# Side-chain swaps in a nanobody against a Micromonosporaceae FMN reductase-like protein

The target is an NADPH-dependent FMN reductase-like domain-containing protein from Micromonosporaceae.

Target sequence: MSRIVVVSGNPRPGSRTSVLAIAVGEALGEKTGGFPPTVIEVGELGAGLLTPGDEATAAAVTALREAEVLVVATPTYKGSYTGVLKVLLDQLPAQALAGKTAVPVVTAGVPPQAAAAEALLRQLLTELGADVADGLPVVESDLPETKAIADRYAEAYSNRTAS

Starting nanobody, numbered sequentially along the chain: QVQLQESGGGLVQAGGSLRLSCAASGTFLSIVNGGWYRQAPGKERELVAGISDNGYTNYADSVKGRFTISRDNAKNTVYLQMNSLKPEDTAVYYCAVEALLPGRPPRIEDYWGQGTQVTVSS

All structures and outcomes here come from computation, not from experiment.

## Trial 1: S52Y/P105A

The binder's S52, in CDR2, grazes target P36 and P37, while P105 in CDR3 rests against target R65. The prediction is that this pair sharply reduces binding, so the starting design remains the current lead. No reliable pose emerges. Tyrosine may be too large for the serine's niche, or losing proline may loosen CDR3.

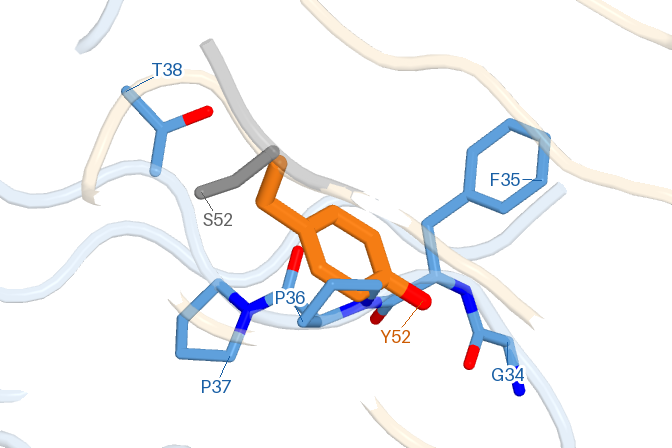
S52Y laid onto the earlier design's pose near target P36 and P37, with the old side chain gray, the new one orange and target residues blue. Each close-up shows one of several predicted models, with close polar atoms joined by dashes; the text goes by what most predictions agree on, which may be fewer bonds.

## Trial 2: F28I/P106L

F28 in CDR1 has no consistent contact with the target, and P106 in CDR3 only brushes target T62. F28I/P106L is predicted to be favorable for binding and becomes the current lead. I28 still makes no lasting contact, but L106 packs against A58 and T62 on a target helix. Their methyl groups offer a shallow nonpolar patch that leucine can reach, which is the likelier source of the gain, though the swaps are not separated.

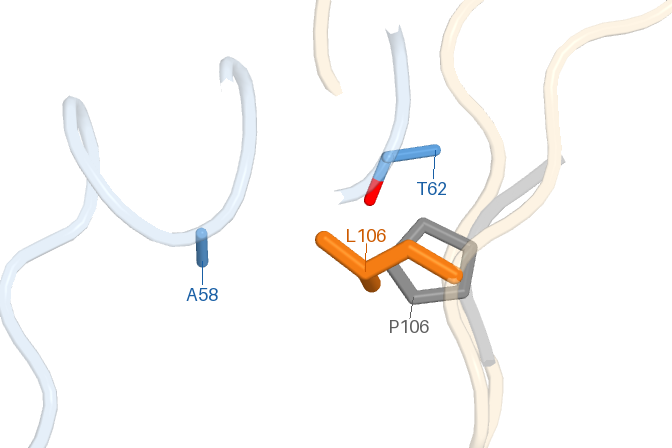
P106L beside target A58 and T62.

## Trial 3: Y56R/A96T

Y56 in CDR2 lies against target I22 and V39, and A96 in CDR3 against target M1 and F35. The mutant is expected to bind far less avidly than the current lead. R56 keeps I22 and forms a salt bridge with target E26, but gives up V39. T96 keeps only F35, and the binder's I108 loses target R3. An exposed ion pair probably repays little of the lost nonpolar packing.

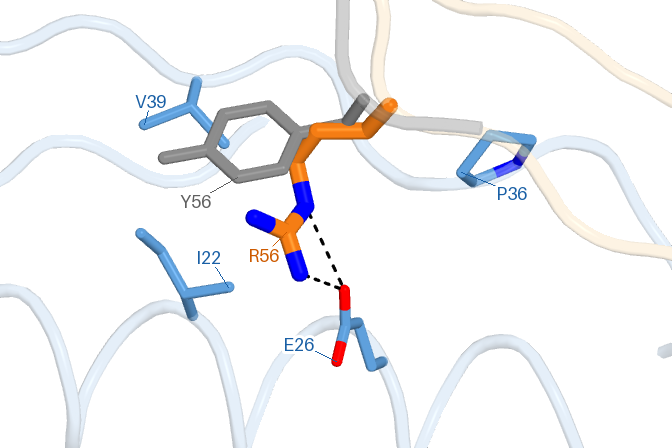
Y56R among target I22, E26, P36 and V39.

## Trial 4: N33F/E109R

N33 in CDR1 packs against target F35 and hydrogen-bonds to target T38, while E109 in CDR3 sits just within reach of target R3. Carrying both swaps, the binder badly underperforms the current lead in predicted binding. The complex has no dependable pose, so we can only infer why. Phenylalanine cannot make the asparagine's hydrogen bond, and R109 would bring positive charge near the target's arginine.

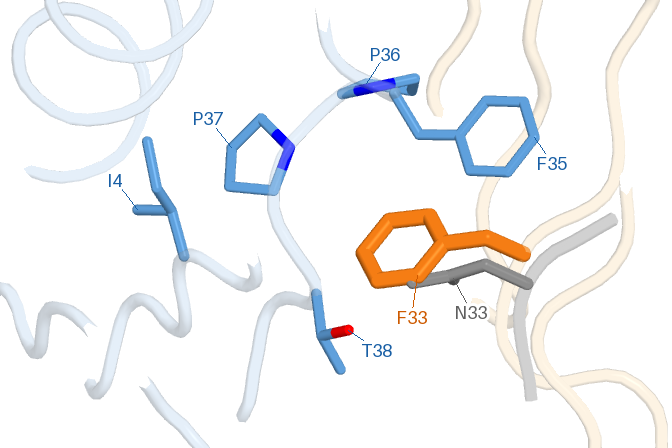
N33F near target F35, P36, P37 and T38.

## Trial 5: G35L/E109D

The binder's G35, in CDR1, lightly touches the target's F35, and E109 makes its marginal contact with target R3. Relative to the current lead, modelled binding deteriorates severely, and the nanobody finds no convincing placement. Aspartate preserves the charge at 109, so I would suspect the leucine, which adds bulk where there was no side chain. The shorter acid could also contribute.

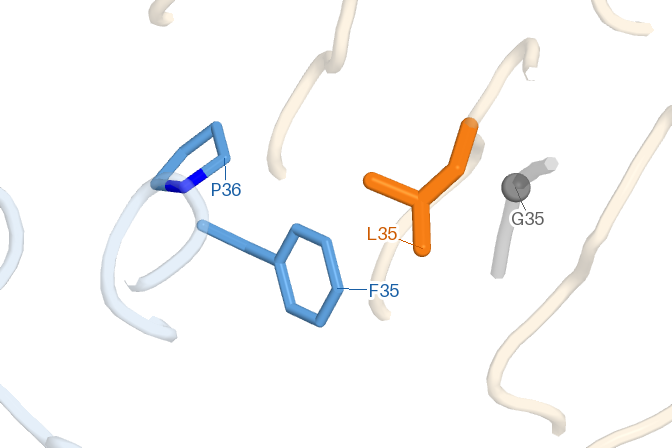
G35L facing target F35 and P36.

## Trial 6: N58L/P105E

N58 in CDR2 hydrogen-bonds to the backbone of target G34 and packs against target P36, while P105 leans on target R65. For this pair, the predicted verdict on binding is strongly unfavorable. L58 retains P36, but a hydrocarbon side chain cannot supply the hydrogen bond. E105 hardly reaches R65 and forms no salt bridge despite the complementary charge. Both losses plausibly matter.

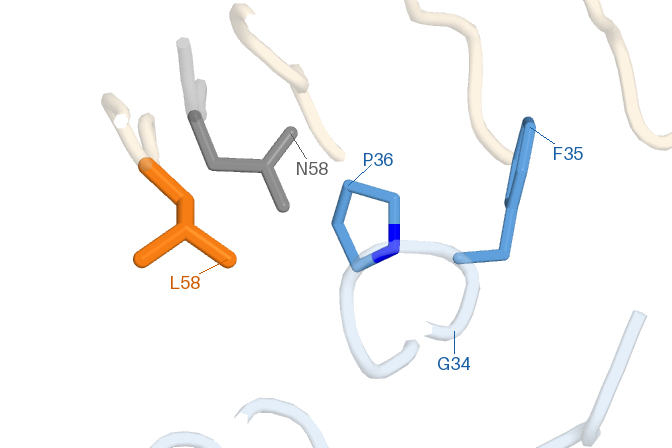
N58L alongside target G34, F35 and P36.

## Trial 7: G34R/N54Q

The binder's G34, in CDR1, skims target F35. N54 in CDR2 packs against target V39 and hydrogen-bonds to its backbone. Together the swaps are predicted to enhance binding, and both pass into the current lead.

R34 still only skims F35, and Q54 repeats the asparagine's contacts. The changes lie elsewhere: the binder's N33 trades its hydrogen bond with T38 for one to the backbone of target P36, both N33 and Y56 now pack against that proline, and P105 leaves target R65. The longer amide may let the nanobody settle differently along the target strand, but the contacts do not reveal which swap helps.

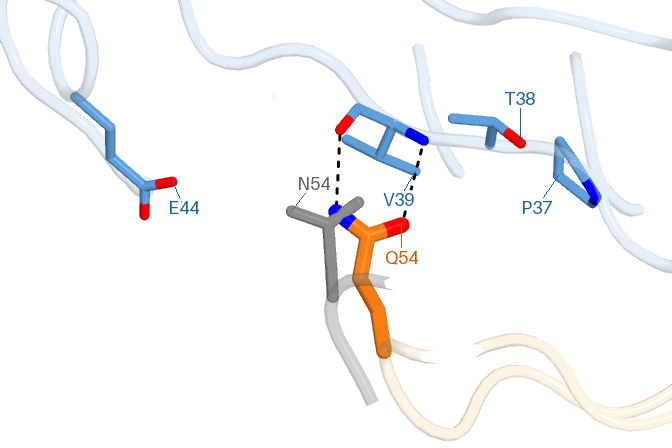
N54Q next to target P37, T38 and V39.

## Trial 8: G50M/L106I

G50 in CDR2 is in slight contact with target F35 and P36, and L106 covers target A58 and T62. G50M/L106I is computed to be highly unfavorable for binding. No trustworthy pose results. Methionine may crowd the target loop that passes over the glycine, while isoleucine, branching closer to the backbone, may fit the helix less well than leucine.

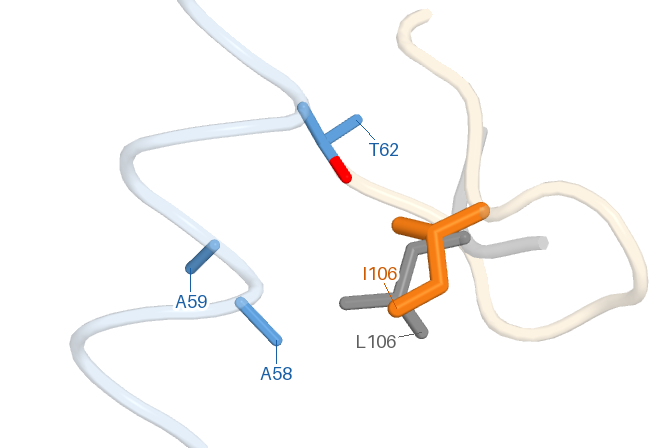
L106I by target A58, A59 and T62.

## Trial 9: E98N/L106E

E98 in CDR3 packs against target M1, R3 and F35 and forms a salt bridge with R3. L106 sits on target A58 and T62. This mutant should, by prediction, bind much more weakly than the current lead.

N98 holds on to F35 alone, and E106 merely grazes target T62 and E66. The binder's N33 and Y56 also lose target P36. The likely cost is twofold: a neutral amide cannot replace the ion pair, and a carboxylate is a poor match for a small nonpolar patch near another acid.

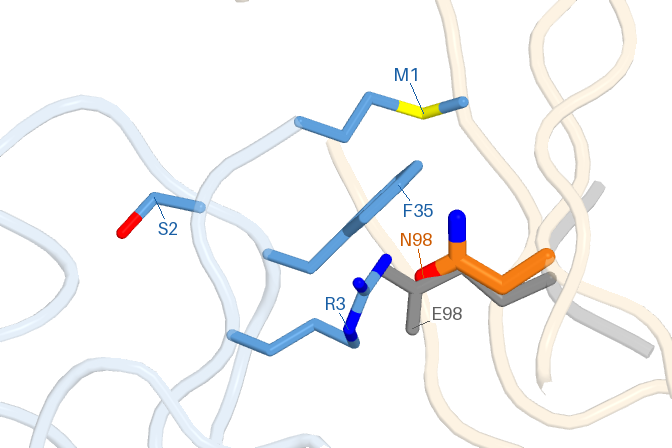
E98N near target M1, R3 and F35.

## Trial 10: Q54N/I108V

Q54 packs against target V39 and bonds to its backbone, while I108 in CDR3 spans target R3, T62 and E66. With both side chains shortened, the binder falls far behind the current lead in modelled binding. It has no well-defined pose. Asparagine at 54 supported a pose in earlier designs, which casts suspicion on valine's shorter reach, although N54 may behave differently now that the binder carries R34.

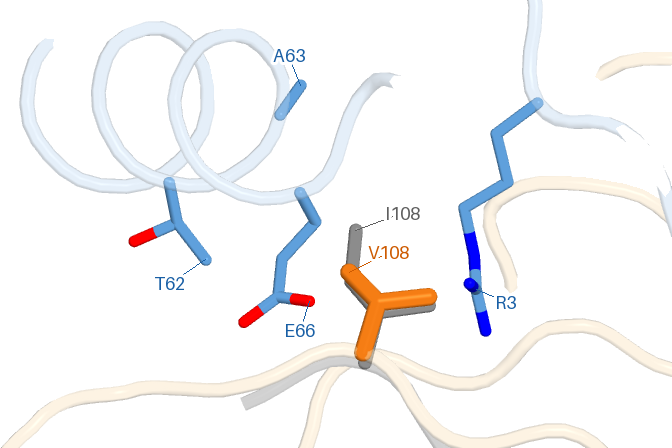
I108V among target R3, T62, A63 and E66.

## Trial 11: G35A/S52M

The binder's G35 just meets target F35, and S52 just meets target P36 and P37. Against the current lead, predicted binding drops steeply, and no credible complex forms. Both swaps add volume facing the same stretch of target. Light contact here may mean a tight clearance, with little space to fill.

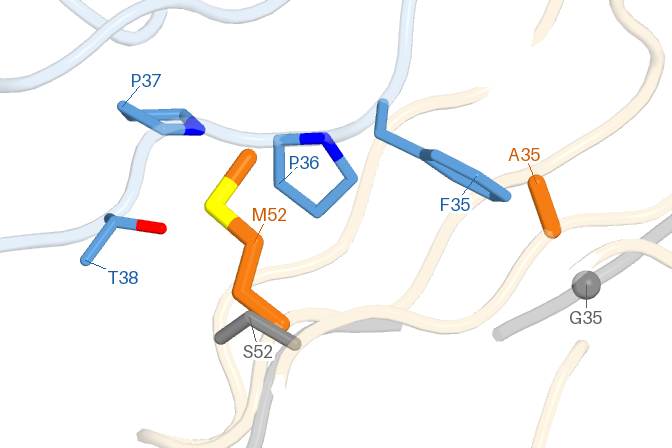
S52M and G35A laid onto the earlier design's pose near target F35, P36 and P37.

## Trial 12: N33I/L106Y

N33 packs against target F35 and P36 and hydrogen-bonds to the P36 backbone, and L106 lies on target A58 and T62. The computed verdict on binding is very unfavorable. The pose is too uncertain to read contacts from. Isoleucine removes the hydrogen-bonding group at 33, as phenylalanine did, but the tyrosine could share the blame.

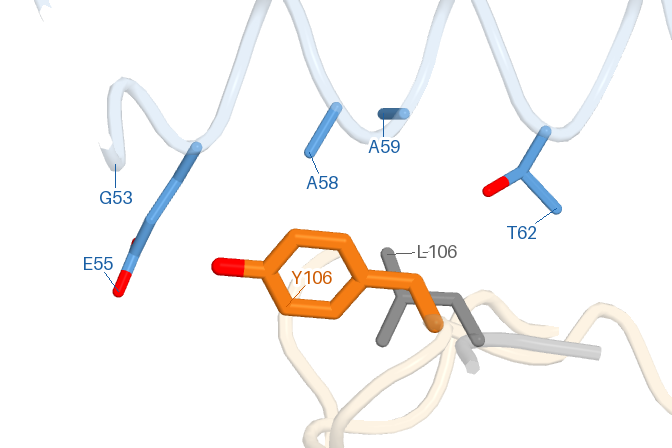
L106Y near target E55, A58, A59 and T62.

## Trial 13: N33H/L106Y

Again the swaps replace N33, on target F35 and P36, and L106, on target A58 and T62. This combination is predicted to reduce binding, though less drastically than N33I/L106Y.

H33 preserves the packing and the hydrogen bond to the P36 backbone, and Y106 keeps A58 and T62. Since the two variants differ only at 33, histidine is better tolerated there than isoleucine, probably because it can still donate a hydrogen bond. The contacts do not explain the remaining shortfall.

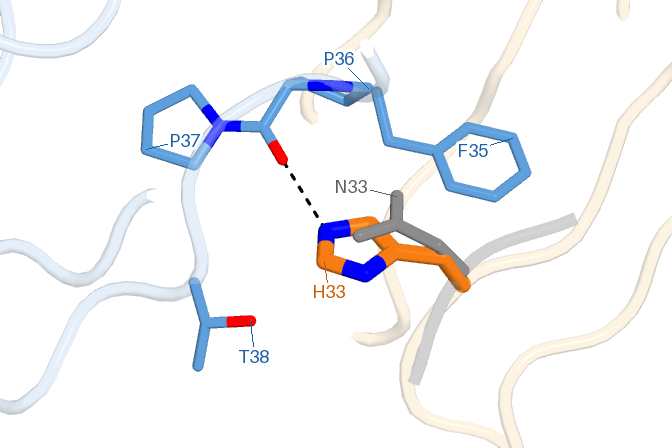
N33H against target F35, P36, P37 and T38.

## Trial 14: S52N/Y56K

S52 lies at the fringe of target P36 and P37, and Y56 covers target I22, P36 and V39. S52N/Y56K is expected to be deeply unfavorable for binding.

N52 gains packing on P36 and a hydrogen bond to the P37 backbone. K56 forms a salt bridge with target E26 but abandons all the tyrosine's packing, and the binder's N33 loses P36. As with arginine, pairing with E26 seems a poor exchange for a broad ring on nonpolar residues, though N52 may also displace its neighbors.

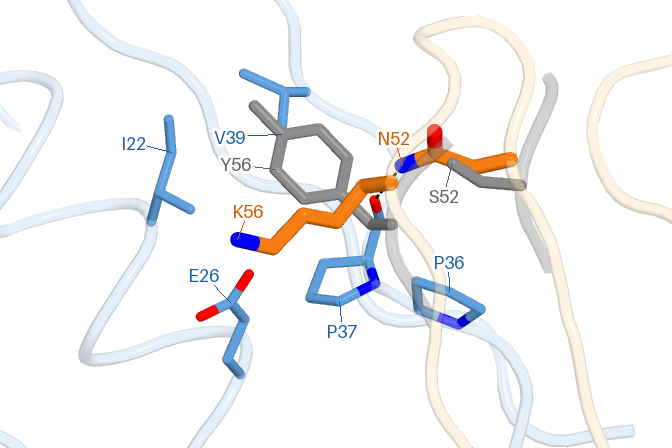
Y56K and S52N near target I22, E26, P36, P37 and V39.

## Trial 15: S52I/D110E

S52 brushes target P36 and P37, while D110 in CDR3 packs against target M1 and forms a salt bridge with target R3. The mutant is predicted to bind far less avidly than the current lead. It adopts no reliable pose. Isoleucine may crowd the prolines, and glutamate, despite keeping the charge, may overshoot the geometry that suits R3.

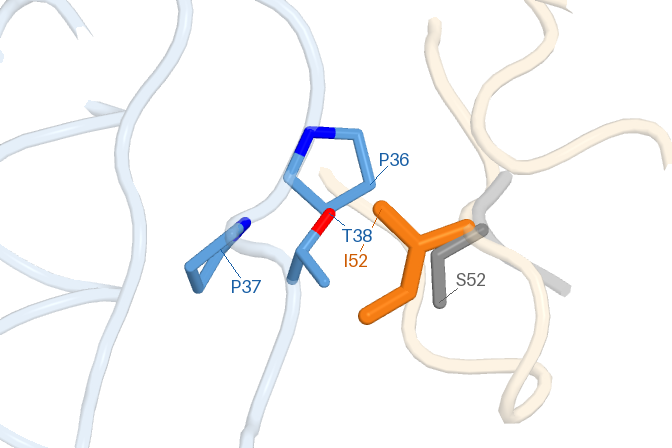
S52I laid onto the earlier design's pose near target P36, P37 and T38.

## Trial 16: I28F/L106F

I28 has no persistent target contact, and L106 packs against target A58 and T62. The binder carrying these swaps outperforms the current lead in predicted binding and takes its place.

The restored F28 still makes no steady contact, while F106 sits on the same residues as leucine. A flat nonpolar ring may cover this shallow patch more fully. Tyrosine's hydroxyl might be less welcome there, but it was only tried alongside swaps at 33. An indirect contribution from F28 also remains possible.

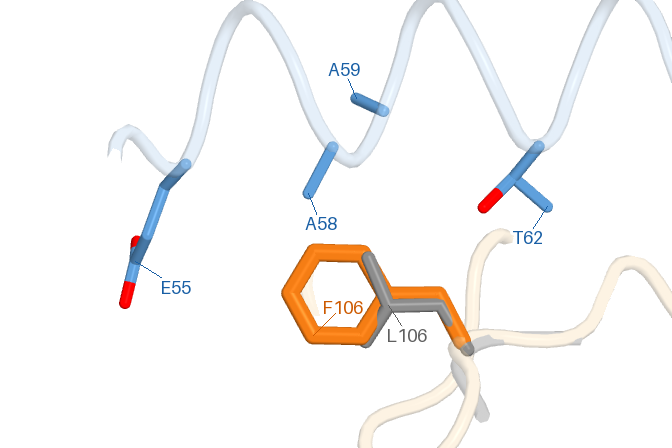
L106F against target E55, A58, A59 and T62.

## What this target wants from a binder

The best design comes from trial 16 and differs from the start by G34R/N54Q/P106F. Its predicted binding is far better than the starting nanobody's, and its modelled interface is a confident one.

Final sequence: QVQLQESGGGLVQAGGSLRLSCAASGTFLSIVNRGWYRQAPGKERELVAGISDQGYTNYADSVKGRFTISRDNAKNTVYLQMNSLKPEDTAVYYCAVEALLPGRPFRIEDYWGQGTQVTVSS

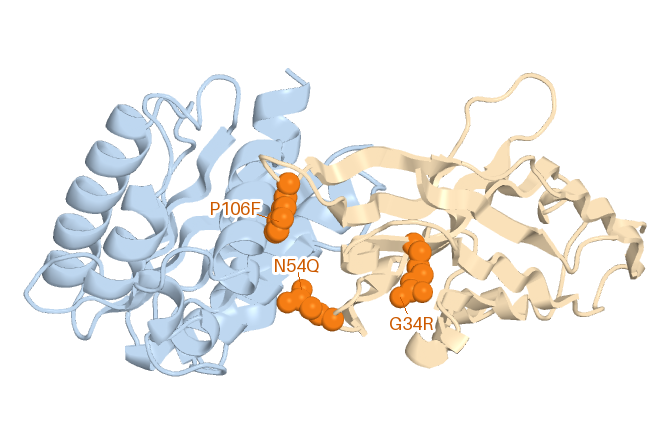
The final complex, with the target pale blue, the binder pale orange and side chains that differ from the start as orange spheres.

Along the target's loop and strand from G33 to V39, the predictions favor hydrogen bonds to backbone surrounded by nonpolar packing. The binder's amides N33, Q54 and N58 bond to target P36, V39 and G34, respectively. Its Y56 covers target I22, P36 and V39, while A96 and the framework residues Y37 and L47 gather around target F35. The binder's R34 comes with Q54, but has no clear contact role.

At the target's N-terminus, the models favor the binder's acids E98 and D110 paired with R3, with Y37 and W112 helping to cover M1. On the helix from target A58 to E66, they favor hydrophobic CDR3 side chains: L100, I108 and a leucine or, apparently better, a phenylalanine at 106.

The predictions disfavor variants that enlarge the binder's G35, G50 or S52, put nonpolar residues at 33 or 58, exchange Y56 for a positive charge, or place an acid at 106. Variants that remove the charge at 98, shorten I108 or alter P105, E109 or D110 also fare poorly. Because every swap comes with a partner, these are patterns across variants, and the cost of any single change remains an inference.